# Shaping a minibinder against an alcohol dehydrogenase family protein

The target is an alcohol dehydrogenase zinc-binding domain-containing protein from Lactobacillaceae. Its site is built mostly from helices and loops, with hydrophobic patches among charged and polar side chains.

Target sequence: MQAAIIKEQGQTPILGEFPEPKAQEGKLLINVSAVALSNVAKARSMGTHYSSAGSFPRVAGMDGVGTLTNGQRVYFINSVTGSLAKQALVAPEVLIPIPDGLDNQTAASIANPGMSSYAALVYRAKIQPGDVVLINGASGTAGSLAVKMAYALGAKQVIVTGRGNAALTATGADAILATDTFDLNESTGQKAYATELAAIIPAVTIVLDYLYGNTATIIINTLAQTIGANHTIRYVQIGSIAGVETPIPAAALRSSKLILMGSGFRSVDDTDILTSIERTFQLALENHWTVPIQNFTLDEIEKAWQASSNPRPIITIN

Starting binder, 64 residues in three helices: SEEEKKKAEIMKLIAQALDIADEKGNPILTLFIMMEVEPEEDDDEPLDNMITHLKEFKELAKKA

The two are predicted to dock like this:
Amino acid sequence: MQAAIIKEQGQTPILGEFPEPKAQEGKLLINVSAVALSNVAKARSMGTHYSSAGSFPRVAGMDGVGTLTNGQRVYFINSVTGSLAKQALVAPEVLIPIPDGLDNQTAASIANPGMSSYAALVYRAKIQPGDVVLINGASGTAGSLAVKMAYALGAKQVIVTGRGNAALTATGADAILATDTFDLNESTGQKAYATELAAIIPAVTIVLDYLYGNTATIIINTLAQTIGANHTIRYVQIGSIAGVETPIPAAALRSSKLILMGSGFRSVDDTDILTSIERTFQLALENHWTVPIQNFTLDEIEKAWQASSNPRPIITIN
Amino acid sequence: SEEEKKKAEIMKLIAQALDIADEKGNPILTLFIMMEVEPEEDDDEPLDNMITHLKEFKELAKKA
């Protein structure tokens, strides 16, 4: 079968012929249709001596979208034999059904980022129709999809902040505040950002924070000073690329109705995480979501491997 | 370069976290590794934070 093959540890994959997967007890054969190329898939190419499955040559890729032998379309979280091939073996417990009418490329691109925002909004923040959602870090894949997720779940208004004014504008949010023009390492820049933020957040009831770090301190203080006790604010910490620790003044917590919580590994039950992926697919279909992707074929694997991670490279396998 | 060294460390940490997930047979842990490692664009500041974050996540994953 055609596959993206890694011949030796640390090499990038090349197109080649690889043996079809052999039947294994308790495993299912998938005809692979699409694979989102992620940093995780690339990291598996390194094939560290810590990996018990790390023999070479091997098929690249980890997750994907495909069809079981019974005709059912599924997203698979992981594969036994690698996903960047015509066929793969998967465990039954890693499968999420894809509803009819949702295309393979969209399903492959949204499964993981949709899991993040759905779980944060539904299981942590407990979003209700009429909530107003602020998203910190909305220019990335996860944060930009969270805008669509918030509207689909009944948000009255979505407000976005972060780097990249063009990317924030492209989300279609009701209000945008880019951080590019503020020096957030300096107190004057922090104060200027807080002033602009205060003008757009008075109705906010939920925050999704994909960044954390110093931006979280500024947002939390500004919420406490602007909204205070007027209504409850459910602040959900999700990602921490801007910093893993940040000061939070006691007054921001004691003198407001702010609730600070997290959404991530172990904060949401495993079954709810799997449900979050399935619900993401259903909402994408129901709301006719289109997401930015870069399309490649399997024979373009070397080009796809070198492509920018945004928009998401998707390998279509025919 | 210093950027290339940081990217190589990130790739190593991801691979080590995946080995923990595979050893535990935990597909949910794999999903969260995928979520943690999708930065916007390359930037030295995010790379250092990513390294710190992945080290902490790897320790959390060992306890699961």

The binder's first helix lies against target V40, A43 and R44, its second reaches M62, I77, M115 and F265, and its third runs from I241 to F265. All structures and binding outcomes here are computed, with no experiment behind them.

## 1. A61V

With A61V, the binder is predicted to bind better. The alanine, late in helix 3, has no lasting contact, whereas valine reaches target F265, probably covering more of the ring. The substitution is carried forward.

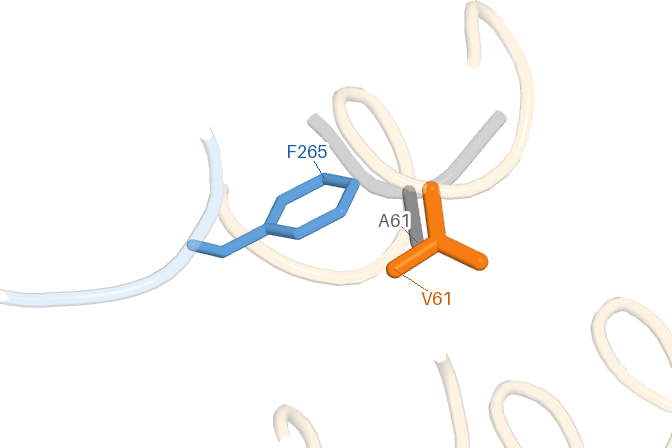
A61V beside target F265, with the old side chain gray, the new one orange and the target blue. Only one of the repeated predictions is pictured each time, with dashes for its possible hydrogen bonds; the text follows the consensus of the predictions, so the two can differ.

## 2. F57L

F57L is expected to leave affinity about the same. Either side chain rests on target F265 from helix 3, so this contact does not seem to need a second aromatic ring. F57 stays.

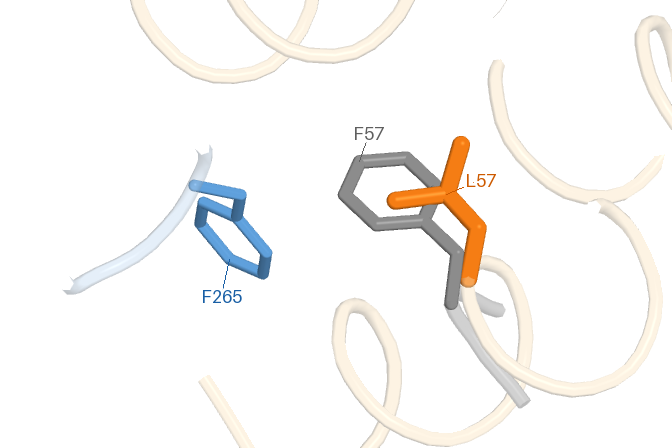
F57L beside target F265.

## 3. E23P and I33M

In the presence of E23P and I33M, modelled binding is greatly diminished. Position 23 makes no steady contact either way, but proline may disrupt helix 1. In helix 2, methionine only grazes target V40, where isoleucine packs, and the binder shifts on the site. Either change could be responsible, and neither is kept.

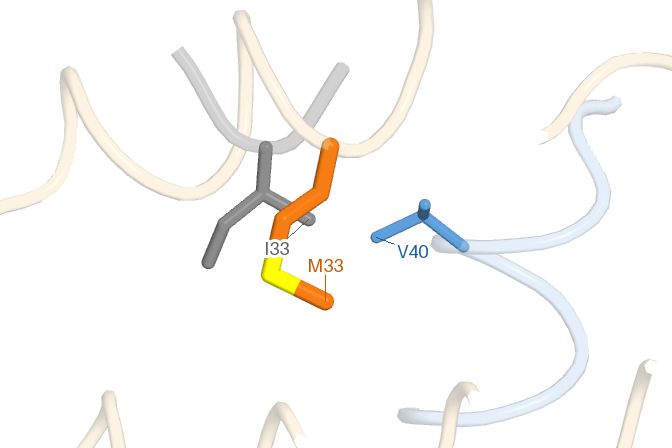
I33M beside target V40.

## 4. F32Q and V61L

Were the binder to take on F32Q and V61L, predicted binding would hardly change. In helix 2, glutamine still meets target F265 and I273, and hydrogen bonds to D270 and the V268 backbone may offset the lost ring. Leucine, like valine, lies against F265. Neither is adopted.

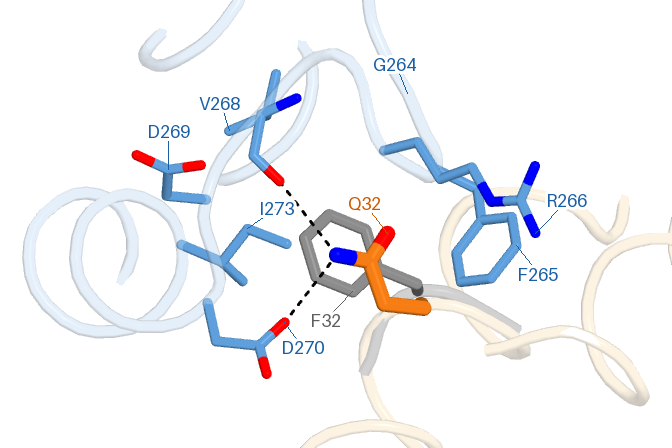
F32Q among target F265, V268, D270 and I273.

## 5. D22E, M34S and V37R

Together, D22E, M34S and V37R reduce computed affinity. The longer glutamate loses helix 1's salt bridge to target R44, and serine in helix 2 scarcely reaches V40, M62 and N112, which methionine covers. Arginine preserves the loop's contact with V40. Either loss could matter, and all three substitutions are dropped.

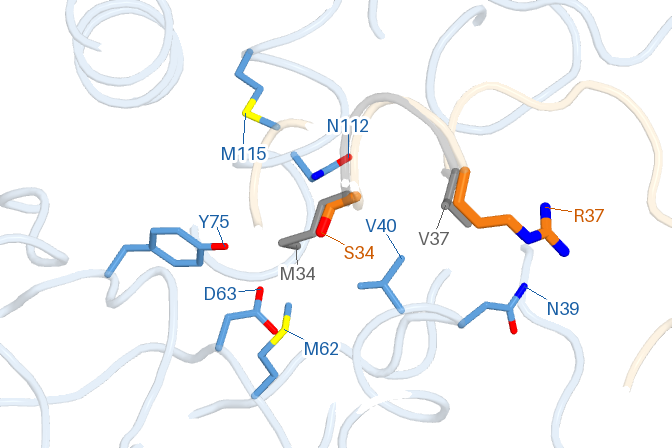
M34S and V37R near target V40, M62 and N112.

## 6. T30D, E41N and A64V

With T30D, E41N and A64V, modelled binding appears unaffected. In helix 2, aspartate exchanges packing against target M62 and I77 for a salt bridge to R44 and a hydrogen bond to N78. Loop position 41 gives up its salt bridge to R312 and hydrogen-bonds to T141, while the terminal valine adds R266 to its F265 contact. These trades may cancel, and none is retained.

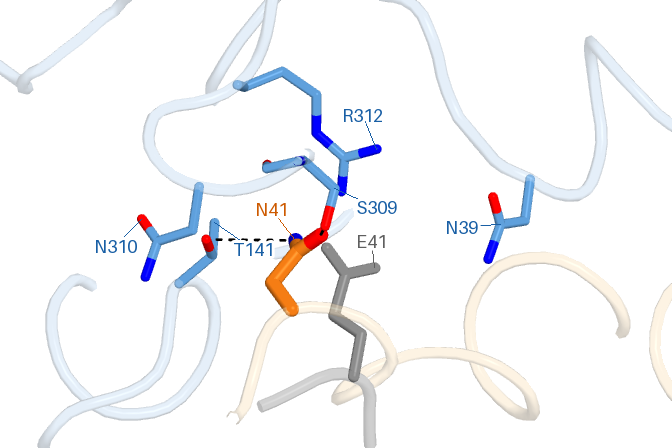
E41N near target T141, S309 and R312.

## 7. F32I and M35L

Taking on F32I and M35L would weaken predicted binding. Both sit in helix 2. Isoleucine holds target F265 but loses G264, V268, D270 and I273, while leucine holds M115 and S116 but loses G264 and I273. Shorter reach is a likely cause, though the two effects cannot be separated. Both are discarded.

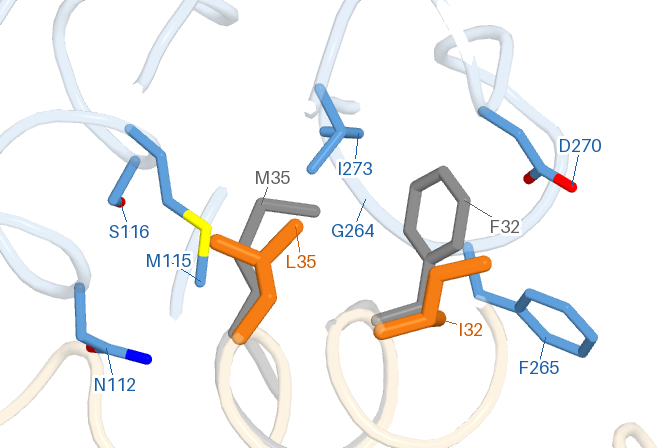
F32I and M35L near target M115, G264, F265 and I273.

## 8. M34E

M34E comes out neutral for computed affinity. From helix 2, glutamate still packs against target V40 and N112, adding a hydrogen bond to N112 and a salt bridge to R312. Losing M62 and approaching the negative D63 plausibly offset those gains. M34 stays.

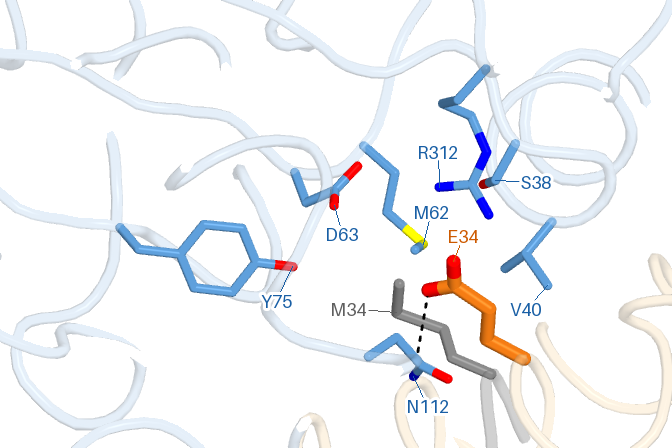
M34E among target V40, D63, N112 and R312.

## 9. E40M and P46A

In the presence of E40M and P46A, modelled binding appears enhanced. The loop glutamate hydrogen-bonds to the backbone of target S240 and I241, whereas methionine only brushes N39 and I241. Position 46, in helix 3, skims I241 either way. Binder E41 settles onto I241 but loses its salt bridge to R312, so the contacts offer no clear explanation. Both substitutions join the best design so far.

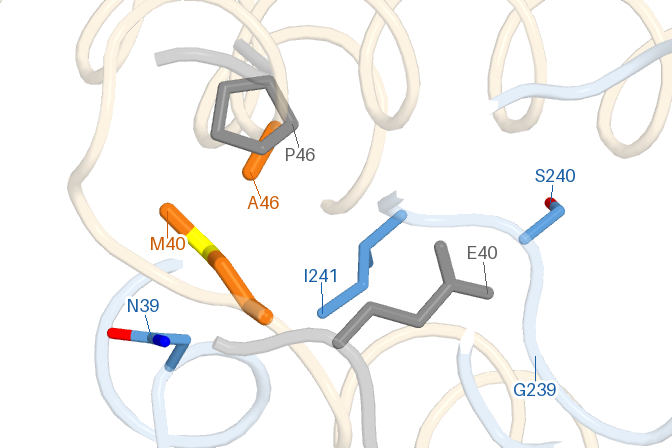
E40M and P46A near target N39, S240 and I241.

## 10. D44S

Were the binder to carry D44S, no real change in binding would be expected. Neither residue engages the target steadily from this part of helix 3, so the charge seems dispensable. D44 remains.

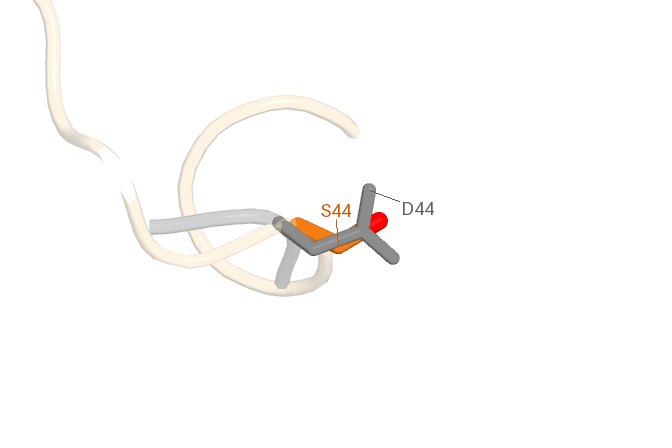
D44S, with no target residue near enough to draw.

## 11. N26Q, L31I and V61M

The combination of N26Q, L31I and V61M is neutral for predicted affinity. Loop position 26 loses a glancing contact with target D270. In helix 2, isoleucine keeps I77, M115 and I277 and adds I273, while methionine packs against F265, which V61 by now only grazes. Losses elsewhere, including binder T30 against target M62, may balance this. None is kept.

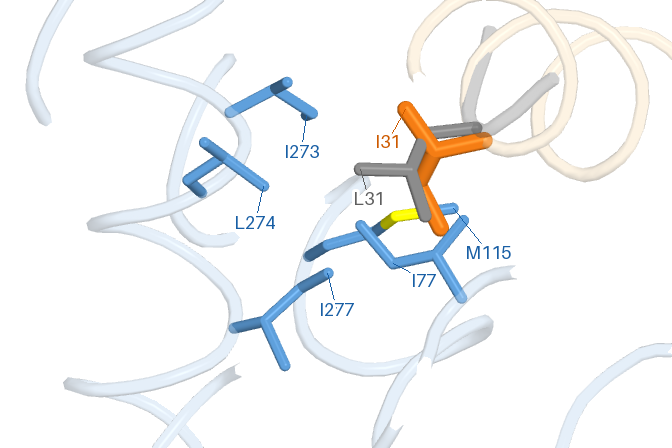
L31I among target I77, M115, I273 and I277.

## 12. K63A

With K63A, computed binding looks unchanged. The lysine at the end of helix 3 has no steady partner, and alanine merely brushes target R266, suggesting a peripheral position. K63 stays.

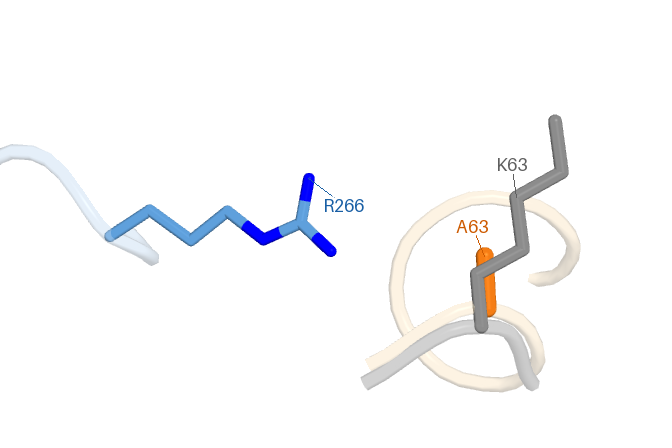
K63A beside target R266.

## 13. E3I, I28V and M50E

Taking on E3I, I28V and M50E improves predicted binding. Position 3, in helix 1, stays off the target, and position 50, in helix 3, only skims I241 before and after. In helix 2, valine retains target D270 but loses V94 and L274. The benefit may be indirect, since binder E36 gains contact with F265 and binder E38 moves from N112 to S240 and I241. All three are carried forward.

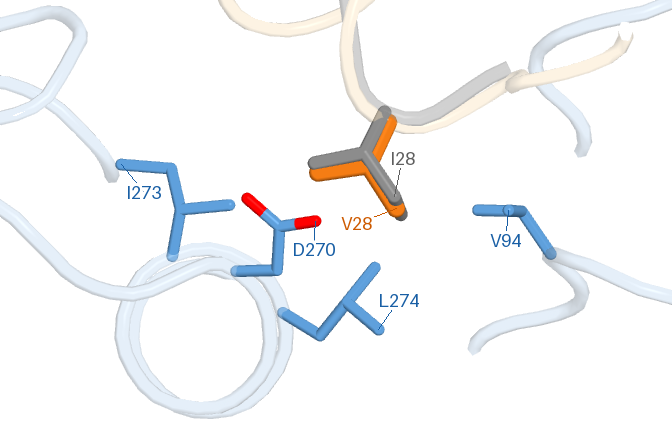
I28V near target V94, D270 and L274.

## 14. N26D and V28I

N26D with V28I leaves expected affinity level with the best design so far. Aspartate loses the loop's faint contact with target D270, and isoleucine regains L274. This hints that valine is not essential to the previous gain, although N26D clouds the comparison. Neither is adopted.

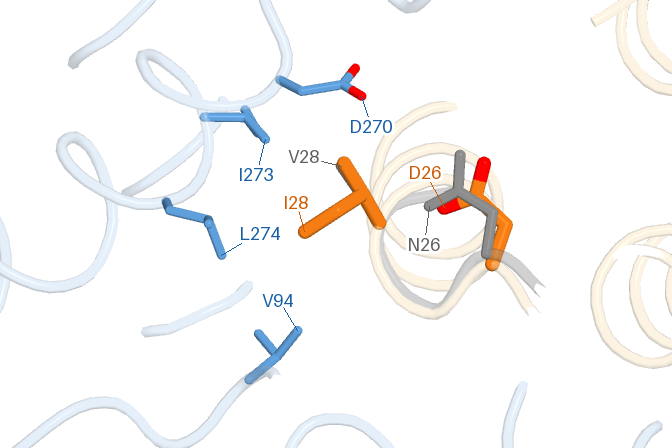
V28I and N26D near target D270 and L274.

## What the target wants from a binder

The best overall is design 13, which carries E3I, I28V, E40M, P46A, M50E and A61V. Its interface is confidently modelled, and it is predicted to bind far better than the start.

Final sequence: SEIEKKKAEIMKLIAQALDIADEKGNPVLTLFIMMEVEPMEDDDEALDNEITHLKEFKELVKKA

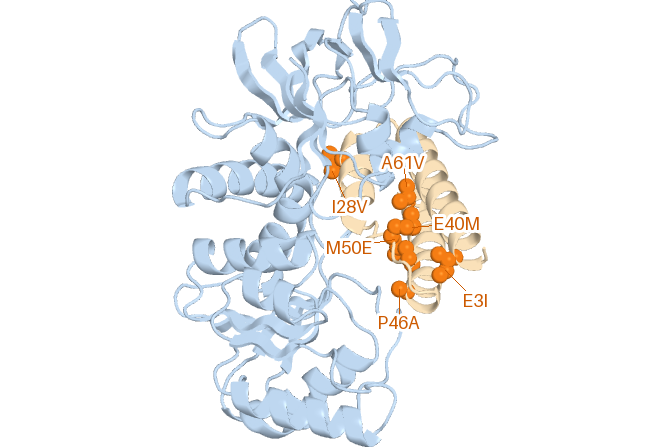
The final complex, with the target pale blue, the binder pale orange and substituted side chains as orange spheres.

The predictions favor a largely hydrophobic helix 2, with L31 against target I77, M115 and I277, and far-reaching side chains at 32, 34 and 35. Phenylalanine and two methionines serve there, though glutamine at 32 or glutamate at 34 appears tolerable with polar partners. Target F265 suits nonpolar company from binder positions 29, 57, 60 and 61, and valine over alanine at 61 is the only gain traced to a single substitution.

Around this core, binder M11, I14 and L18 cover the target's V40 to R44 stretch, while binder D22 and D43 pair with R44 and R163. The predictions also favor M40 with A46, and I3 with V28 and E50, as groups. They argue against proline at 23 with methionine at 33, against shortening 32 and 35 together, and against shrinking 34 while giving up the salt bridge at 22.